Designing a minibinder against a putative restriction endonuclease

The surface covered by the binder ran from a hydrophobic patch on the target's N-terminal helices, along an exposed strand edge, to another helix. The target was a putative restriction endonuclease domain-containing protein from Synechococcaceae, and the binder was a miniprotein of 63 residues. All structures and binding effects described here were predicted by computation, not measured in a laboratory.

Target sequence: MTLAARLDPYIRRYTFEEFHRLIESGQIEEPNQLELIDGLLVQKMTKGERHAAYCSRLYRLLVGLVQEQAIVRTQDPVQLPPNHEPEPDFAIVRFQQDEYRSRHPQPEDIYLIIEVADSSLTYDREVKLGLYAKAGIPNYWILNLQENCLETYSLPTGSGVYQKREAYTPEEKVGIPGIRAGELSLDQVFSIG

Starting binder: MSVEVKVGRVEYEGKKYLAVSFKDPDINAQYVVALPFEEFLGGKDPDNFTDEELEERVKEILS

In silico complex, binder last:
Amino acid sequence: MTLAARLDPYIRRYTFEEFHRLIESGQIEEPNQLELIDGLLVQKMTKGERHAAYCSRLYRLLVGLVQEQAIVRTQDPVQLPPNHEPEPDFAIVRFQQDEYRSRHPQPEDIYLIIEVADSSLTYDREVKLGLYAKAGIPNYWILNLQENCLETYSLPTGSGVYQKREAYTPEEKVGIPGIRAGELSLDQVFSIG
Amino acid sequence: MSVEVKVGRVEYEGKKYLAVSFKDPDINAQYVVALPFEEFLGGKDPDNFTDEELEERVKEILS
């Protein structure tokens, strides 16, 4: 049980529209540092050099493998009913001509969400995992920088769990969901150290 | 274990809220939540409370 749950009897939970209007009102300092999770505002963690390096490396590898088959989104919102608008480190989403200019991606648009986890590992495993599974995100990856492995989750349930979990070592390769011939060699990711 | 709490007062669409910022150390997440004063204070007037009193009330719930 999170500390926020202790306030549950009182908590005002925001819809997407209310969240955006609250941001526009100017009453919140540094609104770009917040994401909407289960109708609550959560401050995004400060990104250190190690996190940034792995994101840069993974971005180049993903773009090279995905090419024209899908869109690689980085640190941009996805809209997950009923009241979640997280900003995952990566989302691999269906091709749209307008690059989602008219709306953020929703669960039916998403092949894969990836979180690069160092200080956020517990949050990514315990809060975001449940959120993505309940939303029906078919594939969720945690690039676990603390343990130097890739955790993959698939077969989501409405109860907030994934029925299939695998862990891959840096010596292994993993297929990118929804991408033909898109095999990621994890040694190319973890060679940063 | 001491939970650091910051409070503020905001109004949104004509309703008054206590804005609460705190960190959950078990999951390393910083929350910013809004508690409607009407429910949180049981109908009492928020102008009769100091920010320090409101902070303490939140800390008691979170402890």
């Amino acid at each position: 049980m999170t500390l926020a749950a202790r306030l549950d009897p009182y908590i005002r939970r925001y819809t997407f529209e209310e969240f955006h209007r609250l941001i526009e009102s100017g009453q919140i300092e540094e609104p770009n540092q917040l994401e909407l999770i289960d109708g609550l505002l959560v401050q995004k963690m400060t990104k250190g050099e190690r996190h940034a390096a792995y994101c840069s490396r993974l971005y180049r590898l993903l773009v090279g493998l995905v090419q024209e088959q899908a869109i690689v989104r980085t640190q941009d919102p996805v809209q997950l009913p009923p009241n979640h608008e997280p900003e995952p480190d990566f989302a691999i989403v269906r091709f749209q001509q307008d690059e989602y200019r008219s709306r953020h991606p929703q669960p039916e648009d998403i092949y894969l969400i990836i979180e690069v986890a160092d200080s956020s590992l517990t949050y990514d495993r315990e809060v975001k995992l449940g959120l993505y599974a309940k939303a029906g995100i078919p594939n969720y990856w945690i690039l676990n920088l603390q343990e130097n492995c890739l955790e993959t989750y698939s077969l989501p349930t409405g109860s907030g769990v994934y029925q299939k979990r695998e862990a891959y070592t840096p010596e292994e390769k993993v297929g990118i969901p929804g991408i033909r011939a898109g095999e990621l060699s994890l040694d190319q990711v973890f060679s940063i150290g | 274990m001491s939970v650091e709490v910051k409070v503020g007062r905001v109004e949104y669409e004509g309703k008054k809220y206590l804005a609460v910022s705190f960190k959950d150390p078990d999951i390393n997440a910083q929350y910013v939540v809004a508690l409607p004063f009407e429910e949180f204070l049981g109908g009492k007037d928020p102008d009769n409370f100091t920010d320090e009193e409101l902070e303490e009330r939140v800390k008691e719930i979170l402890s």

The binder's third strand formed backbone hydrogen bonds with target Gln43, Leu41 and Arg12. Binder Phe22 and Leu62 covered target Leu3 and Leu7, while binder Leu35 and Phe40 lay against target Tyr10. Each trial introduced substitutions into the best design so far, called the parent, and was compared with it.

Trial 1. Glu11Gln left predicted affinity about the same, and the parent was kept. Binder Glu11, in the first strand, had used its backbone to hydrogen-bond with target Gln27. Such a bond needs no particular side chain, which may explain the tolerance, although the variant could not be placed reliably.

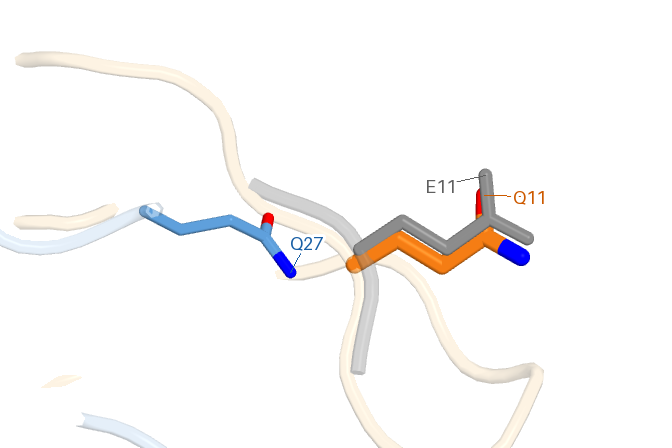
Glu11Gln beside target Gln27, with the old side chain in gray, the new one in orange and the target in blue. Each close-up shows one of several predicted models, with close polar atoms joined by dashes; the text goes by what most predictions agree on, which may be fewer bonds.

Trial 2. Asp24Tyr/Asp26Gln was predicted to bind more weakly and was dropped. Binder Asp24, in the second strand, had hydrogen-bonded to the backbone of target Leu3, while loop residue Asp26 only grazed target Thr122. Aspartate suits the exposed amides at the start of a helix, so its loss may have mattered, but the variant's uncertain pose left the cause open.

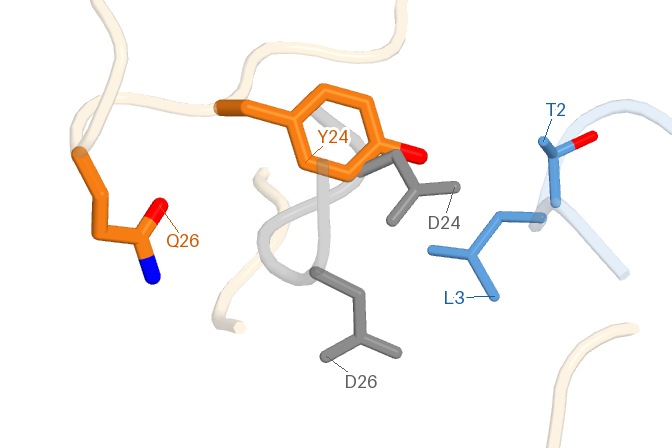
Asp24Tyr/Asp26Gln laid onto the parent's pose, near target Thr2 and Leu3.

Trial 3. Phe22Asn/Glu39Leu was predicted to be damaging, so the parent stayed. Binder Phe22, in the second strand, had covered target Leu3, Ala4 and Leu7; Glu39, in the first helix, scarcely reached target Tyr10. A small polar asparagine probably suited the hydrophobic patch poorly, though no dependable pose emerged and neither substitution was tested alone.

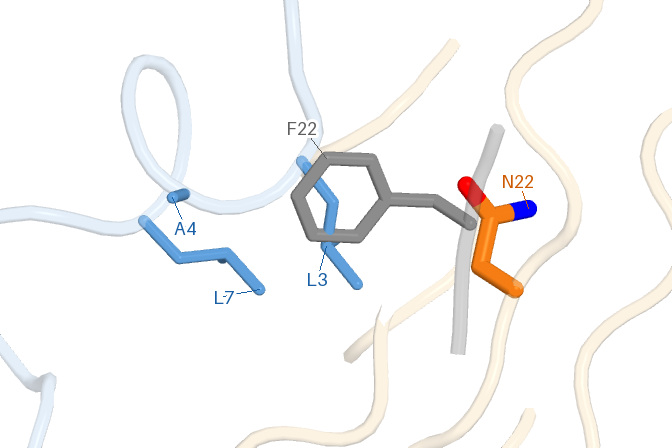
Phe22Asn with target Leu3, Ala4 and Leu7.

Trial 4. With Gln30Met/Phe40Trp, predicted affinity hardly moved, and neither substitution was retained. Binder Gln30 had paired its backbone with target Gln43, and Phe40, in the first helix, had rested on target Tyr10. Both replacements could in principle preserve those roles, but their placement was uncertain.

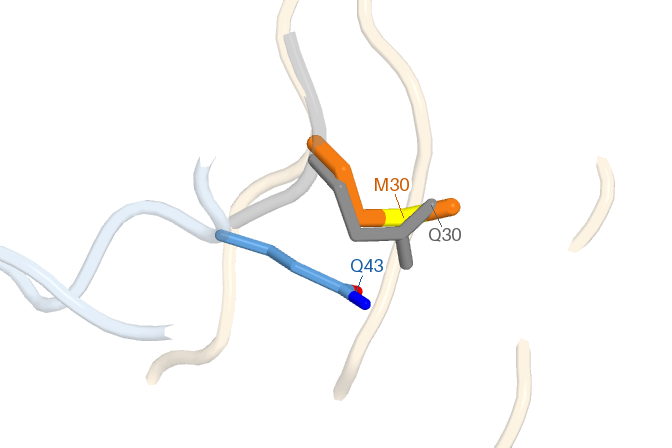
Gln30Met beside target Gln43.

Trial 5. Tyr12Glu/Ala19Gly was predicted to bind far more tightly and became the parent. In the binder's first strand, Tyr12 had leaned on target Leu22, whereas Glu12 formed a salt bridge with target Arg12. Binder position 19, in the second strand, made no lasting target contact before or after. The new polar pairing was the likelier explanation, although an indirect effect of glycine could not be excluded.

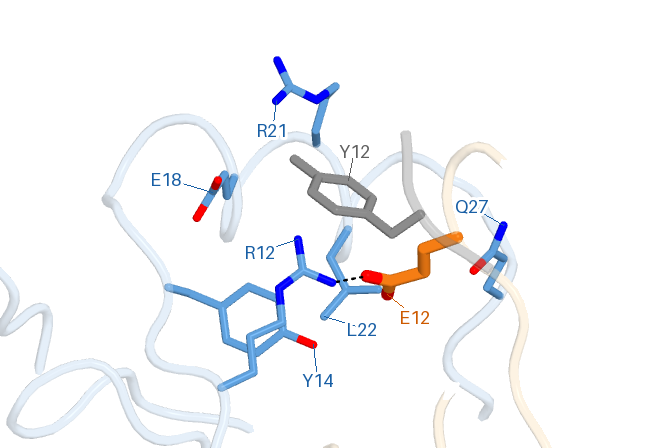
Tyr12Glu among target residues including Arg12, Tyr14 and Leu22.

Trial 6. Val32Phe/Val33Leu was predicted to stabilize the complex, and both third-strand substitutions were carried forward. Binder Phe32 kept the backbone bond to target Leu41 and added packing against Leu34 and Gln43. Binder Leu33 still touched target Ile11 and also reached Leu40. The larger side chains plausibly buried more hydrophobic surface together, outweighing contacts lost elsewhere with target Leu3 and Leu7.

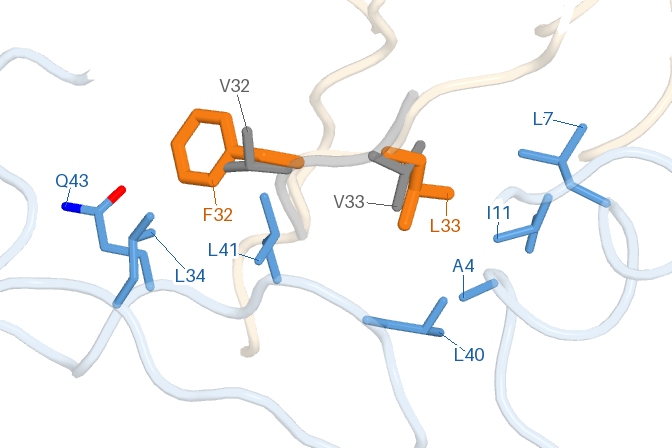
Val32Phe/Val33Leu among target residues including Ile11, Leu34, Leu40, Leu41 and Gln43.

Trial 7. Glu12Leu lowered predicted affinity and was discarded. Binder Leu12 lay against target Arg12 and Tyr14, but the salt bridge was gone, and binder Glu13 came close to the like-charged target Glu18. This single substitution suggested that nonpolar packing could not replace a polar partner for the arginine.

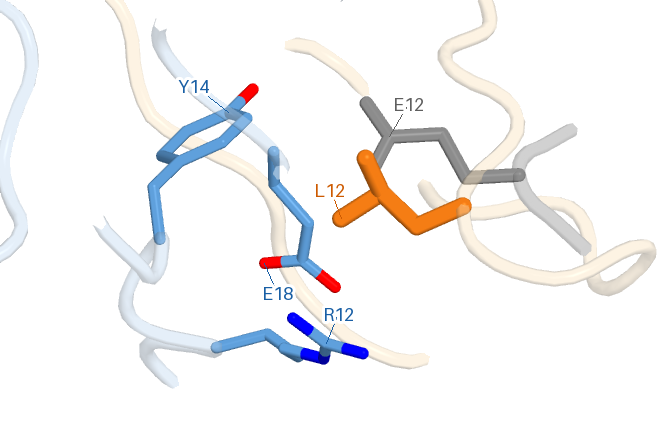
Glu12Leu near target Arg12, Tyr14 and Glu18, with the parent laid onto the new pose.

Trial 8. Asp24Trp/Ala29Glu made the design far less likely to bind, by the model, and the parent remained. Binder Asp24 had bonded to the backbone of target Leu3, and third-strand Ala29 had fitted against target Tyr123. Losing that bond or crowding a charge against the ring could each have been costly, but there was no reliable pose to distinguish them.

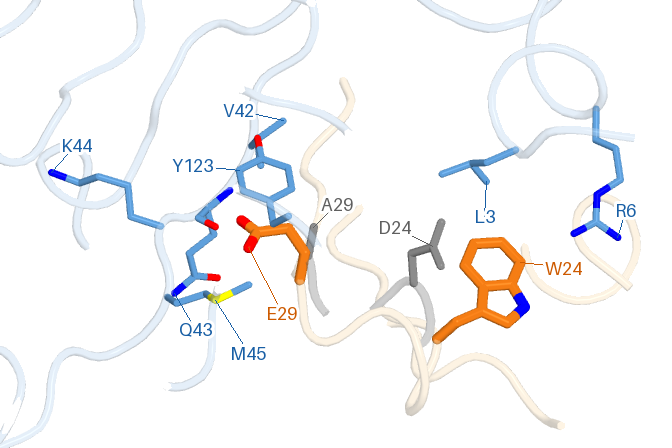
Asp24Trp/Ala29Glu with surrounding target residues, including Leu3 and Tyr123.

Trial 9. Gln30Arg was predicted to be tolerated, without enough gain to be adopted. Like glutamine, binder Arg30 lay against target Gln43 and shared a backbone hydrogen bond with it. Strand pairing therefore seemed to matter more here than side-chain identity.

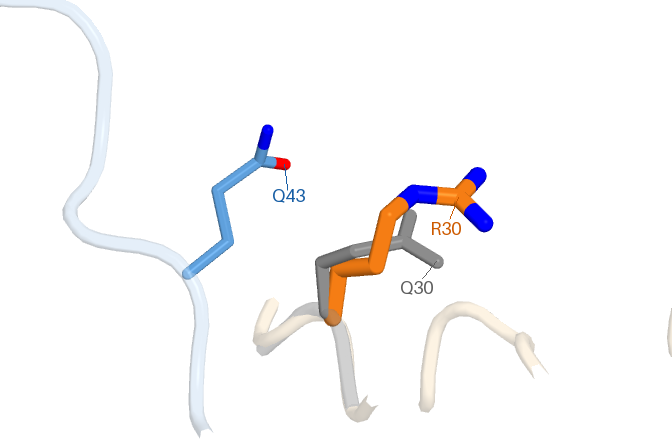
Gln30Arg beside target Gln43.

Trial 10. Glu12Pro/Leu62Arg was predicted to destabilize the complex greatly and was rejected. Binder Pro12 touched target Arg12 and Tyr14 but formed no salt bridge. In the binder's second helix, Leu62 had covered target Leu3 and Leu7 and bonded through its backbone to Arg6; arginine held no steady contact. Two separate anchors were thus disturbed, and either or both could have caused the decline.

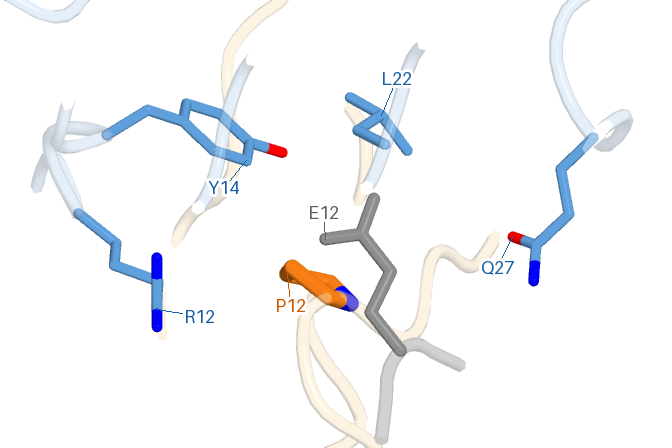
Glu12Pro with target Arg12, Tyr14, Leu22 and Gln27.

Trial 11. Pro36Asn raised predicted affinity, giving a new parent. Proline in this binder loop had only brushed target Tyr10 and Arg12. Asparagine hydrogen-bonded to the backbone of Tyr10 through both its own backbone and its side chain. Proline lacks a backbone amide hydrogen and a polar side chain, so the gain probably came from extending the bonding beyond the third strand.

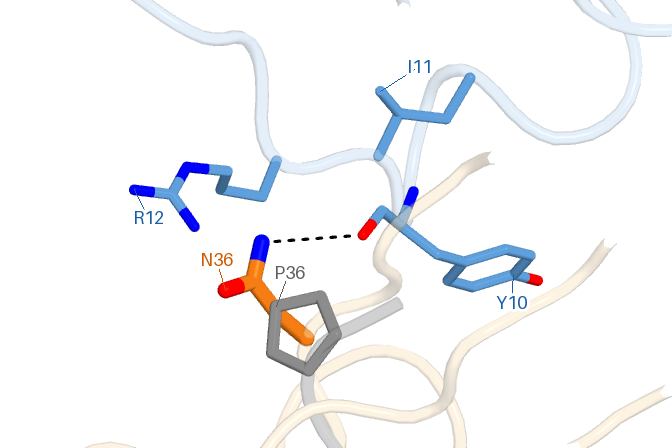
Pro36Asn alongside target Tyr10, Ile11 and Arg12.

Trial 12. Phe22Leu/Phe40Leu was predicted to bind about as tightly as the parent, which was kept. Binder Leu22 still met target Leu3 and Ala4, and binder Leu40 still met target Tyr10. The binder's C-terminal region gained contacts with target Leu7 and Tyr10 but lost some with Arg6. Aromatic rings appeared dispensable at these two positions when leucine supplied the packing.

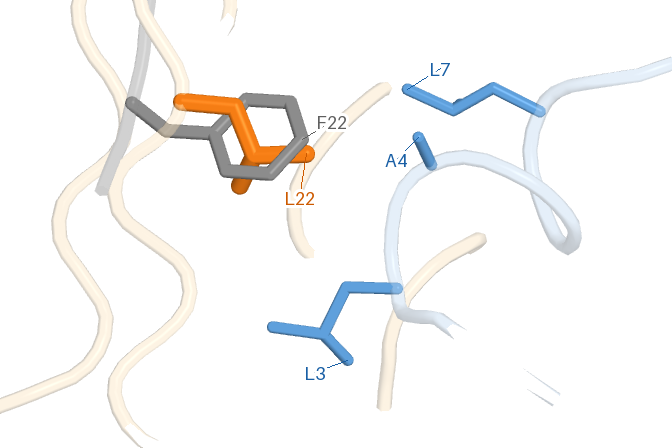
Phe22Leu with target Leu3, Ala4 and Leu7.

Trial 13. Phe32Leu made little difference to predicted affinity and was not retained. Binder Leu32 preserved the packing against target Leu34 and the backbone bond to Leu41, but no longer reached Gln43. The ring's additional contact apparently contributed little.

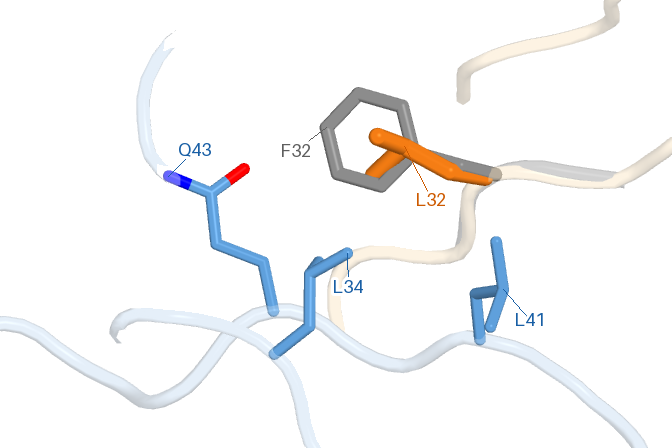
Phe32Leu with target Leu34, Leu41 and Gln43.

Trial 14. Glu11Ala/Glu12Gln was predicted to be tolerated, leaving the parent in place. Binder position 11 only skimmed target Gln27 in either form. Binder Gln12 exchanged the salt bridge to target Arg12 for a hydrogen bond and, like the parent's glutamate, also bonded to target Tyr14. Hydrogen bonding thus seemed sufficient without a negative charge.

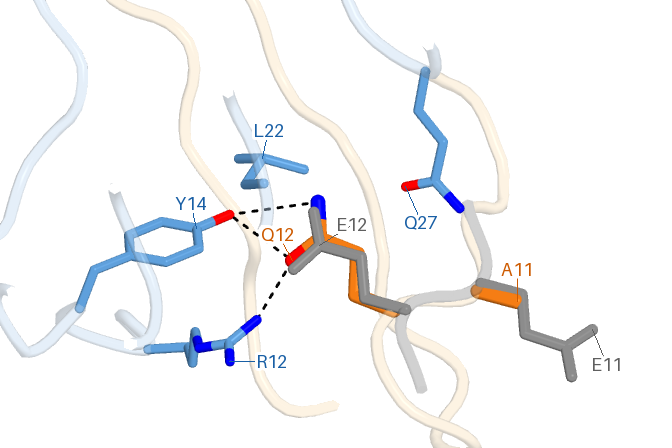
Glu11Ala/Glu12Gln near target Arg12, Tyr14, Leu22 and Gln27.

Trial 15. Asp26Thr/Phe32Leu was about as likely to bind as the parent, by the model, and was set aside. Binder Thr26 remained at the fringe of target Thr122, while Leu32 again held target Leu34 and Leu41 without Gln43. Since Phe32Leu alone had been neutral, the loop substitution probably had little effect.

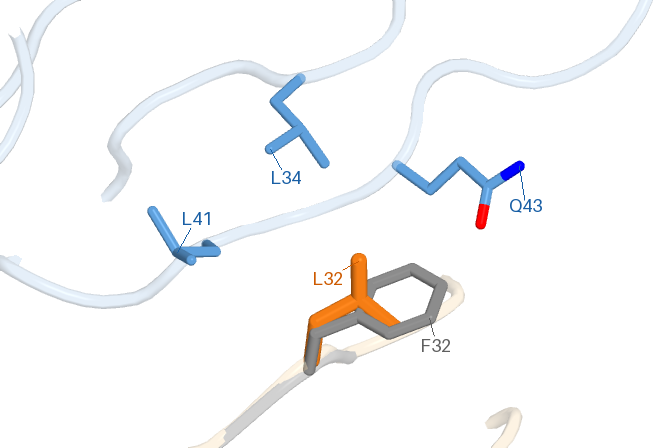
Phe32Leu beside target Leu34, Leu41 and Gln43.

Trial 16. Phe40Ile was predicted to bind more weakly and was dropped. Binder Ile40 still touched target Tyr10, now joined by binder Ile61, so the contacts did not explain the loss. Leucine and tryptophan had been tolerated here in paired substitutions, suggesting that isoleucine's branching near the backbone suited this helical position less well.

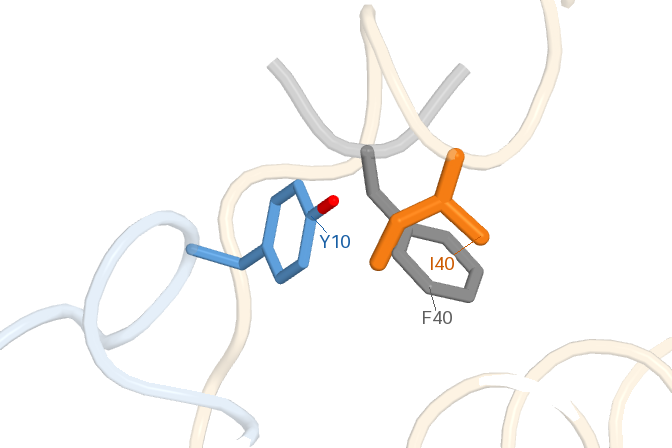
Phe40Ile beside target Tyr10.

The best design was the one from trial 11, carrying Tyr12Glu/Ala19Gly/Val32Phe/Val33Leu/Pro36Asn. It had a confidently modelled interface and was predicted to bind far more tightly than the starting binder.

Final binder: MSVEVKVGRVEEEGKKYLGVSFKDPDINAQYFLALNFEEFLGGKDPDNFTDEELEERVKEILS

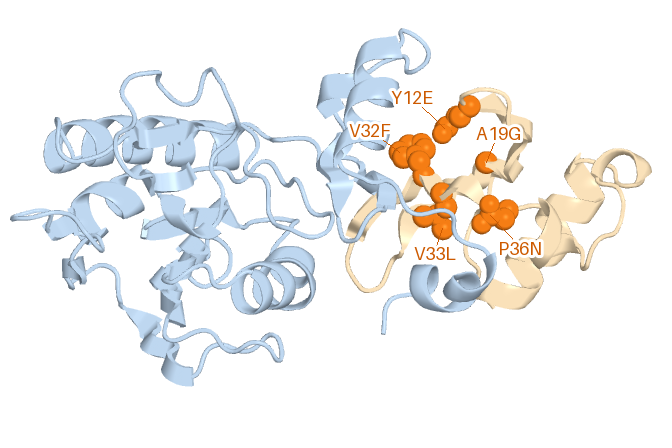
The final complex, with the target in pale blue, the binder in pale orange and side chains that differ from the start as orange spheres.

Against this target, the predictions favored a binder strand paired with the target's backbone and extended by Asn36 bonding to target Tyr10. Along that strand, they favored phenylalanine or leucine at position 32 together with leucine at 33, facing target Leu34, Ile11 and Leu40. Binder position 12 did best with glutamate or glutamine, polar partners for target Arg12 and Tyr14, while positions 22 and 40 accepted phenylalanine or leucine. Binder positions 11, 26 and 30 appeared permissive.

The predictions argued against leucine at binder position 12 and isoleucine at 40. On the less certain evidence of paired substitutions, they also favored keeping binder Asp24, a small Ala29 and a hydrophobic Leu62, and avoiding proline at 12 or a polar residue at 22.